User: The target is the DUF4189 domain-containing protein from Legionella, possibly just one domain of it.

Target sequence: MKNKLITIAFCSIFLLSQTTLSAELSDSNYWKCTSYDADNKSWTAHSDYQITSINKAFDACKKQSRVPTTCKTSKEDCEAIVNGMTTRAMWRCLALDLAAVPWFSNIYDKASDAAMGAKAYCQANSALPETCYVYLFTCRNLNVRNF

Starting nanobody, numbered sequentially along the chain: QVQLVESGGGLVQAGDSLRLSCAASGRSSYPVAMGWFRQALGKEREFVAVIRLNGGSTYYTDSVKGRFTISRDNAKNTVYLQMNSLKPEDTAVYYCARKDLVFDPDTNFWKLYEYWGQGTQVTVSS

Predicted complex (target, then binder):
């Protein structure tokens, strides 16, 4: 009686934990794609297959855009979601001017774009724009779980 | 963690020279700039000079250009302010400052920490 109760409770807790984790993880593997129109409105869709997600996002844009002939979706507008987490790289870099004021880039898919973005942001906003310097060692992929 | 120790202040006459020193000690990840600020009695602290620790680029406030020179010891961790042709309006407490890049695990990115020295008095009599 005690061994059966302990075994049942342990198996139930273990099975629930593993089933919950597996269900959450298996439900979270998909392609997420976004279509854009000329007004920079966006439509996002997801599917198990990249081409299907592209077609769904494009169809949503074509149906709802004020300018449907301008809708576009490409493989570069897609991200794979694995175990509920994006695999998209999320680069940020830092620039300083000579007064050591920090200028953080936006998030970019490529480190080079983040580095150029940090310099551009510094140049646009610094009191000393000609002194902007990108500290490349600060460039970091904020998606610490990406591949 | 970082300590800044200033020296070289004192009382001088107009037209004299002084050399301020700032020695840094303690651990740091990424020092990026060192510089000097000053605060005259009844005024706000103002920027004087800065040196970028990578490459050695310098910048000065307009009122000291051509008279003051910031430099770094090649052995590192020490920054100097050579002050020539001193004027009574240069009278102030001079502070060494250092900016470091430190990784912030809360934001998963970098932030700046500032370290300040205790200040050294420079008095220029007419």
């Amino acid at each position: 009686m005690k061994n059966k109760l302990i075994t049942i409770a342990f198996c139930s807790i273990f099975l629930l934990s593993q089933t919950t984790l597996s269900a959450e993880l298996s439900d979270s593997n998909y392609w997420k794609c976004t279509s854009y129109d000329a007004d920079n409105k966006s439509w996002t869709a997801h599917s198990d297959y990249q081409i299907t997600s592209i077609n769904k996002a494009f169809d949503a844009c074509k149906k709802q855009s004020r300018v449907p002939t301008t809708c576009k979706t490409s493989k570069e507008d897609c991200e794979a979601i694995v175990n509920g987490m994006t695999t998209r790289a999320m680069w940020r870099c830092l620039a300083l001017d000579l007064a050591a004021v920090p200028w953080f880039s936006n998030i970019y898919d490529k480190a080079s774009d983040a580095a150029m973005g940090a310099k551009a942001y510094c140049q646009a906003n610094s009191a000393l724009p000609e002194t902007c310097y990108v500290y490349l060692f600060t460039c970091r992929n904020l998606n610490v779980r990406n591949f | 963690q970082v300590q800044l120790v200033e020296s070289g202040g004192g009382l001088v006459q107009a037209g004299d020279s002084l050399r301020l020193s700032c020695a840094a000690s303690g651990r740091s990840s990424y020092p990026v700039a060192m510089g000097w600020f000053r605060q005259a009695l009844g005024k706000e602290r103002e920027f004087v000079a800065v040196i970028r620790l990578n490459g050695g680029s310098t910048y000065y406030t307009d009122s000291v250009k051509g008279r003051f020179t910031i430099s770094r010891d090649n052995a590192k961790n020490t920054v100097y302010l050579q002050m020539n042709s001193l004027k009574p309006e240069d009278t102030a407490v001079y502070y060494c400052a250092r900016k470091d890049l430190v990784f912030d695990p809360d934001t998963n990115f970098w932030k700046l920490y500032e370290y300040w020295g205790q200040g050294t008095q420079v008095t220029v009599s007419s």

Reply: Every structure and outcome here comes from a model's prediction, and none from an experiment.

User: Tell me whether Tyr30Arg/Val32Lys/Leu101Glu affects how the nanobody binds.

Reply: It seems to: predicted binding weakens greatly. The nanobody's Tyr30 and Val32 in CDR1 and Leu101 in CDR3 normally cover the target's Leu94, Leu96, Tyr135 and Phe137. The candidate has no reliable pose, plausibly because burying charges on this hydrophobic patch is costly.

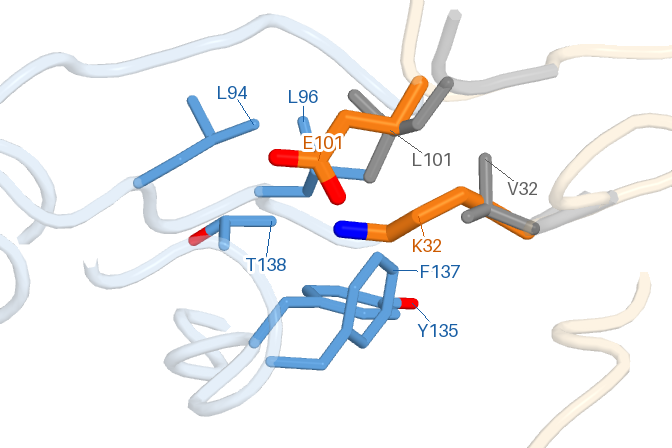
Leu101Glu and Val32Lys overlaid on the earlier pose near target Leu94, Leu96 and Tyr135, with old side chains gray, new ones orange and target residues blue. In every panel, a dashed line is a polar contact in that particular model; some don't hold up in repeat predictions, and the text doesn't count them.

User: Does Val32Ala/Phe109Tyr/Leu112Glu leave binding intact?

Reply: No, it is predicted to impair binding severely. In CDR3, Phe109 lies against the target's Arg92, Cys93, Leu94, Phe104 and Arg140, and Leu112 against its Pro102. Shrinking Val32 or charging position 112 could cost hydrophobic contact, but without a dependable pose the substitutions cannot be separated.

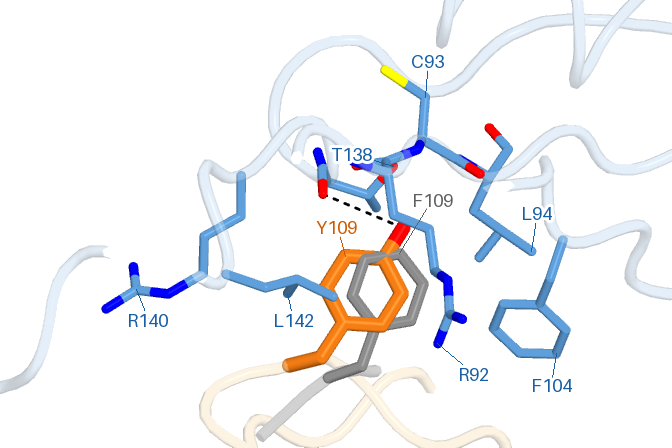
Phe109Tyr among target Arg92, Cys93, Leu94, Phe104 and Arg140.

User: Could Val32Ile/Leu101Thr/Trp110Ser give the nanobody a tighter hold?

Reply: No, the modelled hold is far looser, with no convincing pose. Trp110 in CDR3 rests on the target's Phe137 and Thr138 and hydrogen-bonds to the latter's backbone. Serine and threonine probably leave too little nonpolar surface around target Phe137.

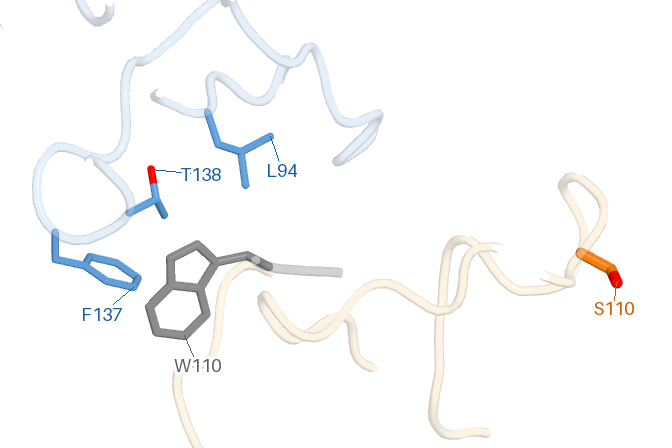
Trp110Ser overlaid on the earlier pose beside target Leu94, Phe137 and Thr138.

User: Is Phe109Thr/Leu112Tyr worth synthesizing if I want tighter binding?

Reply: No, it is predicted to bind much worse, and its placement is uncertain. Threonine is probably too short to replace the ring between the target's Arg92, Phe104 and Arg140, while tyrosine may crowd target Pro102.

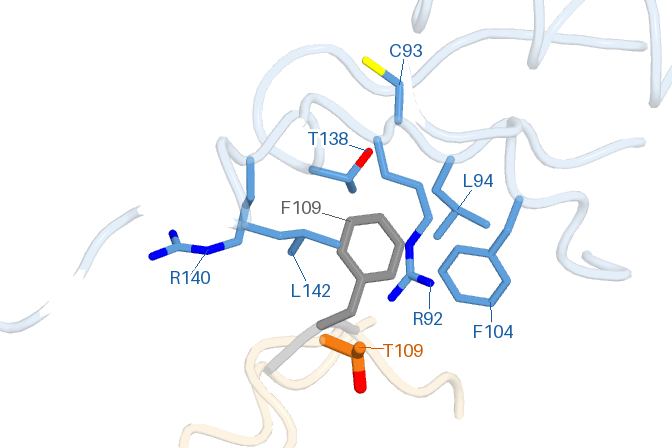
Phe109Thr near target Arg92, Phe104 and Arg140.

User: Rank Lys99Ala/Trp110Tyr/Leu112Pro against the best design so far: which binds more strongly?

Reply: Neither; the predictions look equivalent, so the starting design stays. Alanine at CDR3 position 99 loses lysine's hydrogen bond to the target's Ala99 backbone and only grazes target Ala100. Tyr110 loses tryptophan's hydrogen bond but still covers target Phe137 and Thr138 and reaches Arg140. The new proline keeps contact with target Pro102. Preserved packing may explain the tolerance.

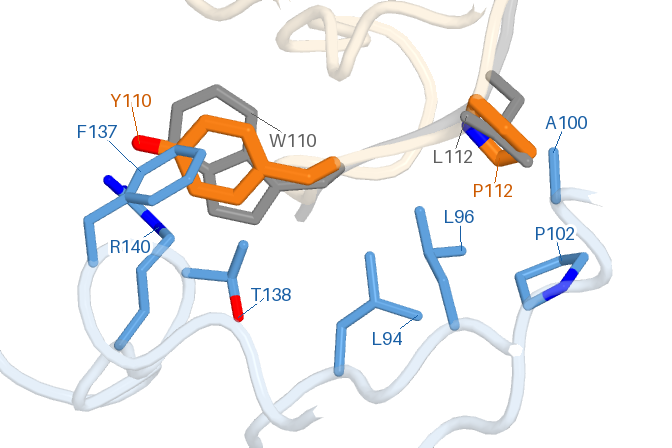
Trp110Tyr and Leu112Pro with target Pro102, Phe137, Thr138 and Arg140.

User: Tell me whether Val32Pro/Arg52Pro/Leu112Pro affects binding.

Reply: It seems to: computed binding weakens. Arg52 in CDR2 lies along the target's Leu98 and Tyr133 and hydrogen-bonds to its Thr131 backbone; proline does none of this. Pro32 only brushes target Leu96 and Tyr135, and the nanobody's Asn54 loses its bond to target Tyr133. Pro112 appeared harmless before, so the other prolines are likelier causes.

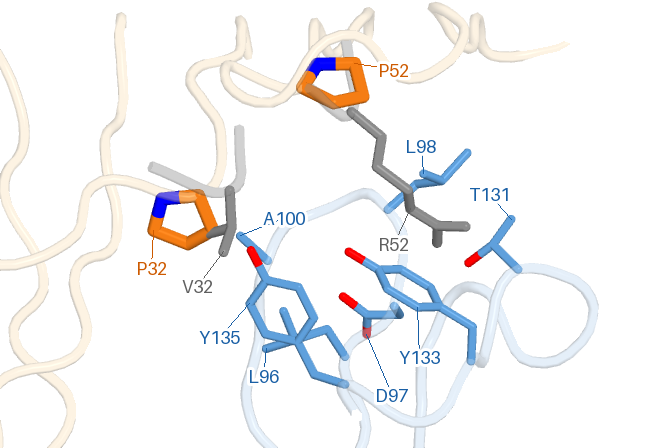
Arg52Pro and Val32Pro near target Leu96, Leu98, Thr131, Tyr133 and Tyr135.

User: Does Val32Thr/Asn108Asp/Phe109Glu leave binding intact?

Reply: No, it impairs predicted binding. Thr32 keeps valine's contacts, and Asp108 in CDR3 trades hydrogen bonds to the target's Arg140 for salt bridges with its Arg140 and Arg145. Glu109, however, gives up the ring's packing and scarcely reaches target Arg92. The new charge pairs apparently cannot compensate.

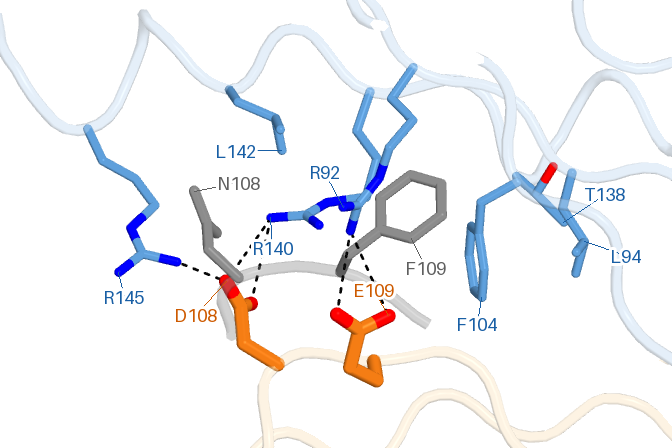
Phe109Glu and Asn108Asp near target Arg92, Arg140 and Arg145.

User: Could Val32Ser/Phe103Gly/Leu112Phe tighten the hold?

Reply: No, a much looser hold is expected, and no clear pose emerges. Glycine removes the CDR3 ring that rests on the target's Arg140 and may loosen the loop. Serine offers little to target Leu96 and Tyr135, and phenylalanine may be too bulky beside target Pro102.

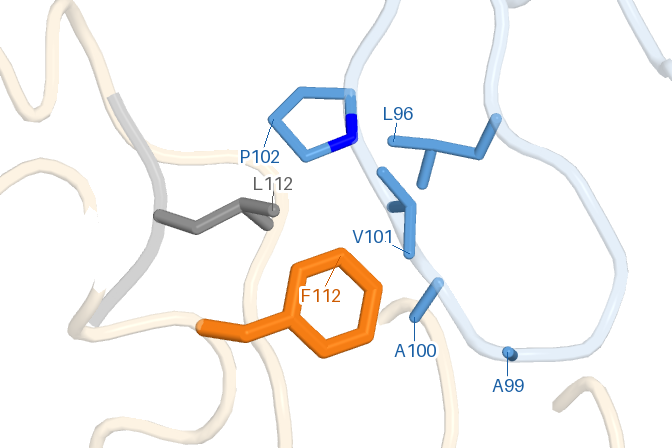
Leu112Phe overlaid on the earlier pose near target Ala100, Val101 and Pro102.

User: Is Val50Leu/Ser57Gly/Lys99Arg worth making for tighter binding?

Reply: Probably not; predicted binding looks unchanged. In CDR2, Leu50 settles against the target's Leu98, which valine only grazed, while Gly57 loses serine's contact with it. Arg99 still touches target Ala100 and moves its hydrogen bond from the target's Ala99 backbone to that of Leu98. Gains and losses may cancel.

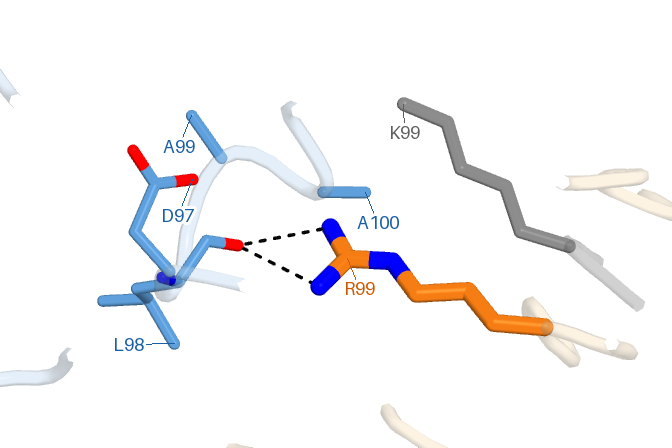
Lys99Arg beside target Leu98, Ala99 and Ala100.

User: Rank Arg52Lys/Phe109Thr against the best design so far.

Reply: The starting design is predicted to bind far more strongly, and the candidate finds no settled pose. Lysine keeps the charge but lacks arginine's flat, hydrogen-bonding tip, which may matter near the target's Thr131 and Tyr133. Threonine again removes the ring at 109, so either could be responsible.

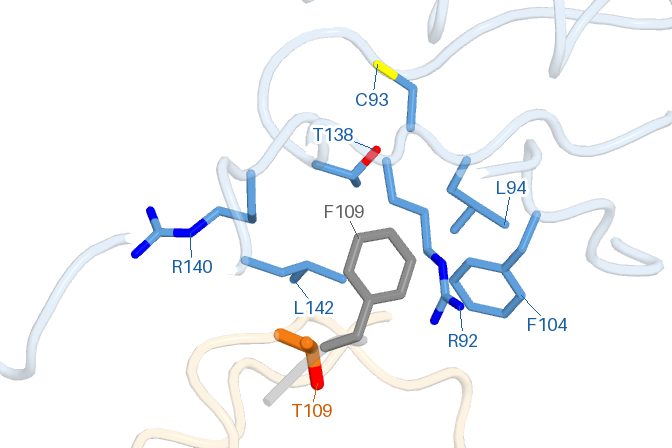
Phe109Thr with target Arg92, Leu94, Phe104 and Arg140.

User: Tell me whether Phe109Tyr/Lys111Arg/Glu114Ala affects binding.

Reply: It seems to: predicted binding improves, making this the best design so far. Tyr109 keeps most of the ring's packing and adds hydrogen bonds to the target backbone at Arg92, Cys93, Leu94 and Thr138, although the nanobody's Trp110 loses its own bond. CDR3 positions 111 and 114 make no lasting target contact before or after. The new hydroxyl is thus the likeliest cause, though it is not tested alone, and the earlier Tyr109 candidate probably suffered from Val32Ala or Leu112Glu.

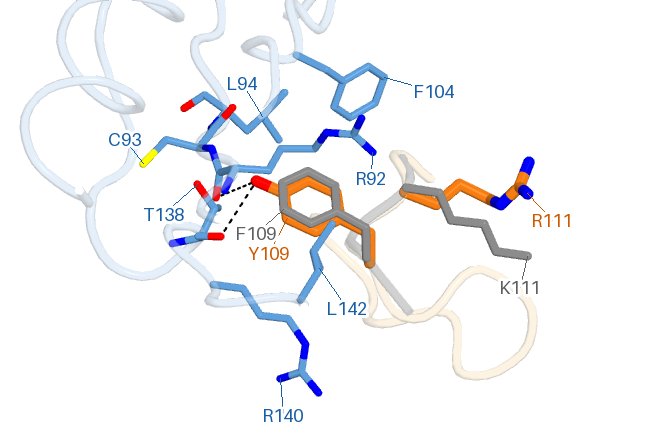
Phe109Tyr and Lys111Arg, with target Arg92, Cys93, Leu94 and Thr138.

User: On that new design, does Val32Leu/Tyr59Val/Trp110Val leave binding intact?

Reply: No, modelled binding deteriorates sharply, leaving no trustworthy pose. Tyr59 in CDR2 spans the target's Leu98 and Leu128, and Trp110 covers its Phe137 and Thr138. Valine probably reaches too little of either surface, and leucine may fit poorly at 32.

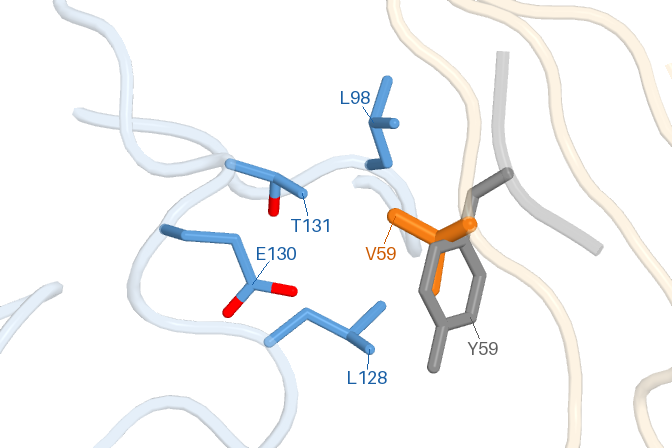
Tyr59Val near target Leu98 and Leu128.

User: Could Val50Ile/Tyr59Gly/Tyr109Leu give a tighter hold?

Reply: No, the predicted hold is looser, and the pose shifts. Ile50 keeps contact with the target's Leu98 and adds its Phe10, but Gly59 loses target Leu128 and hardly meets Leu98. Leu109 retains none of tyrosine's packing or hydrogen bonds, suggesting that hydrophobicity alone is insufficient there.

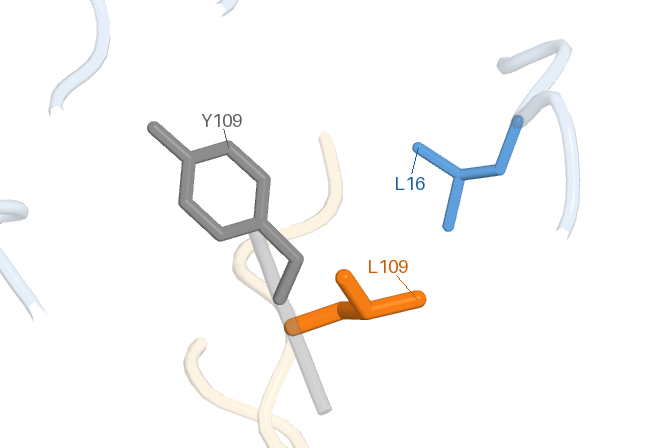
Tyr109Leu near target Leu16, with the earlier nanobody overlaid on the new pose.

User: Is Arg52Ser/Leu101Asp worth synthesizing for tighter binding?

Reply: No, its predicted binding is far worse, with no credible pose. Serine probably cannot match arginine's reach to the target's Thr131 and Tyr133. Aspartate would put a charge against target Leu94, Tyr135 and Phe137, where leucine's nonpolar side chain sits.

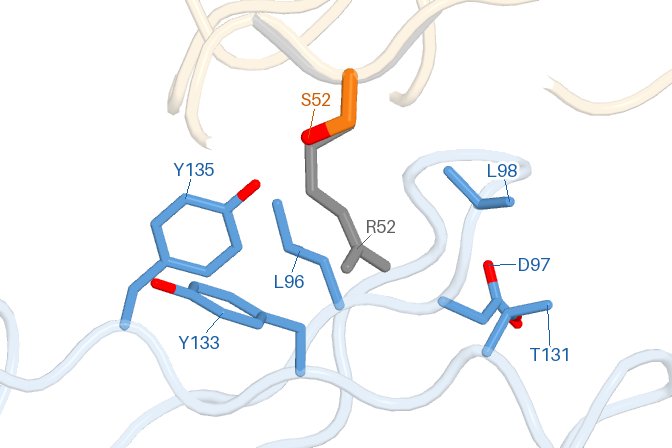
Arg52Ser overlaid on the earlier pose near target Leu98, Thr131 and Tyr133.

User: Rank Tyr30Phe/Lys99Asn/Tyr109His against the best design so far.

Reply: The best design so far is expected to bind much more strongly; the candidate cannot be placed reliably. Phe30 keeps a ring for the target's Tyr135 and Phe137, and position 99 has tolerated alanine and arginine in other combinations. That points tentatively to histidine, which is smaller than tyrosine and lacks its hydroxyl for bonding to the target backbone.

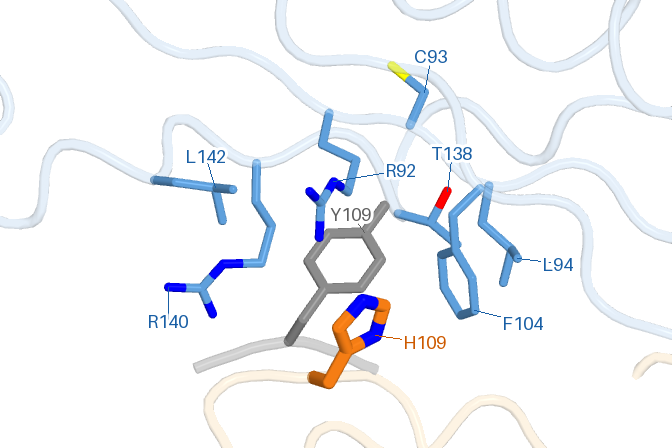
Tyr109His among target Arg92, Cys93, Leu94 and Thr138.

User: Tell me whether Tyr30Arg/Arg52Pro/Trp110Tyr affects binding.

Reply: It seems to: computed binding weakens drastically, and no firm pose remains. Tyr110 was tolerated earlier, so suspicion falls on replacing the ring against the target's Tyr135 and Phe137 with a charge, and on losing Arg52's contacts with target Leu98, Thr131 and Tyr133.

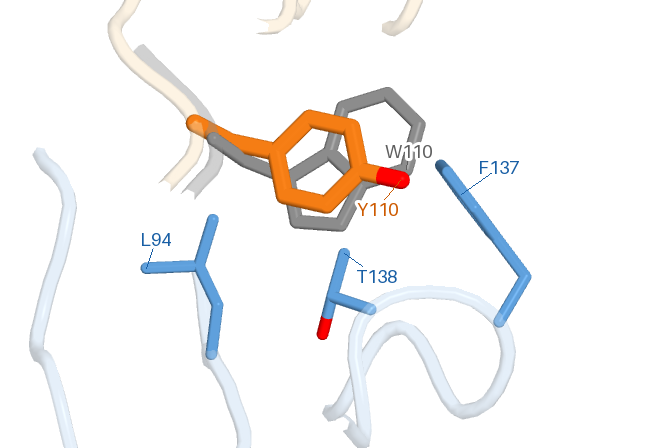
Trp110Tyr overlaid on the earlier pose beside target Phe137 and Thr138.

User: Does Asp100Glu/Leu101Ile/Tyr113Thr leave binding intact?

Reply: Yes, and it improves predicted binding, so all three substitutions carry forward. Ile101 keeps leucine's contacts with the target's Leu94, Tyr135 and Phe137 and adds its Leu96 and Thr138. The nanobody's Trp110 also regains its backbone hydrogen bond to target Thr138. Isoleucine's branching may suit this patch better, though CDR3 positions 100 and 113, which stay clear of the target, could help by shaping the loop.

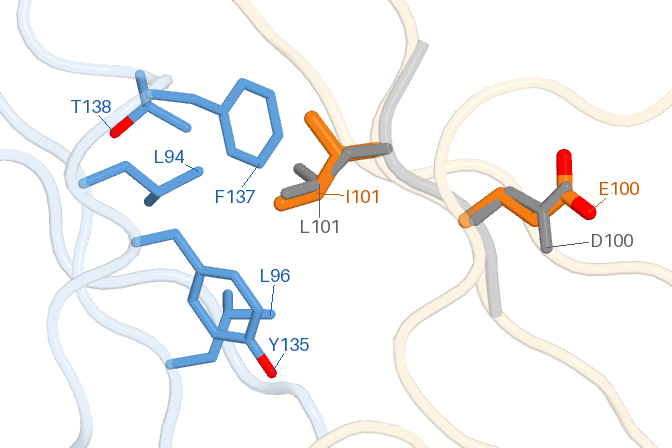
Leu101Ile and Asp100Glu, with target Leu94, Leu96, Tyr135, Phe137 and Thr138.

User: Could Ala33Leu/Thr107His tighten the hold further?

Reply: Yes, a tighter hold is predicted, and both substitutions are kept. In CDR1, Ala33 only skimmed the target's Ala100, whereas leucine presses against both it and target Leu96. In CDR3, His107 reaches target Gln18, where threonine had no stable contact. The pose shifts: the nanobody's Arg52 gains a hydrogen bond to target Tyr135, while Tyr30 leaves that residue and Ile101 leaves target Leu96. Filling unused space plausibly helps, but neither substitution can be credited alone.

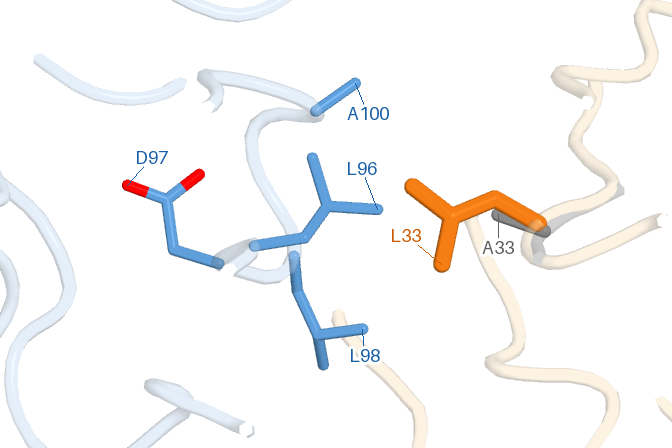
Ala33Leu near target Leu96 and Ala100, with the earlier nanobody overlaid on the new pose.

User: Which design is best overall, and what does this target want?

Reply: The best carries Ala33Leu/Asp100Glu/Leu101Ile/Thr107His/Phe109Tyr/Lys111Arg/Tyr113Thr/Glu114Ala. It is predicted to bind far better than the starting nanobody, with a confidently modelled interface.

Final sequence: QVQLVESGGGLVQAGDSLRLSCAASGRSSYPVLMGWFRQALGKEREFVAVIRLNGGSTYYTDSVKGRFTISRDNAKNTVYLQMNSLKPEDTAVYYCARKEIVFDPDHNYWRLTAYWGQGTQVTVSS

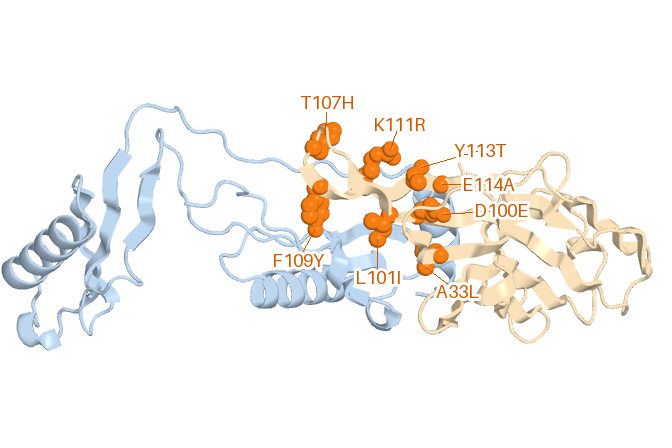
The whole final complex, with the target pale blue, the nanobody pale orange and side chains that differ from the start as orange spheres.

The predictions favor hydrophobic cover over the target's Leu96, Ala100, Tyr135 and Phe137, supplied by the nanobody's Tyr30, Val32, Leu33, Ile101 and a large aromatic at 110, preferably tryptophan. At 109 they favor tyrosine, whose ring packs among target Arg92, Phe104 and Arg140 while its hydroxyl can bond to the backbone. Phe103 and Asn108 also hold target Arg140, and His107 extends the interface to target Gln18. In CDR2, they favor the long, hydrogen-bonding Arg52 and the aromatic Tyr59 around target Leu98.

Position 99 appears more forgiving, and 112 accepts leucine or proline against target Pro102. Since substitutions always come in groups, these preferences are inferences. The predictions argue against charged or small polar residues on the hydrophobic patch, charge or large rings at 112, replacing Val32 or Arg52, and shrinking the aromatic side chains at 59, 109 or 110 to nonaromatic ones.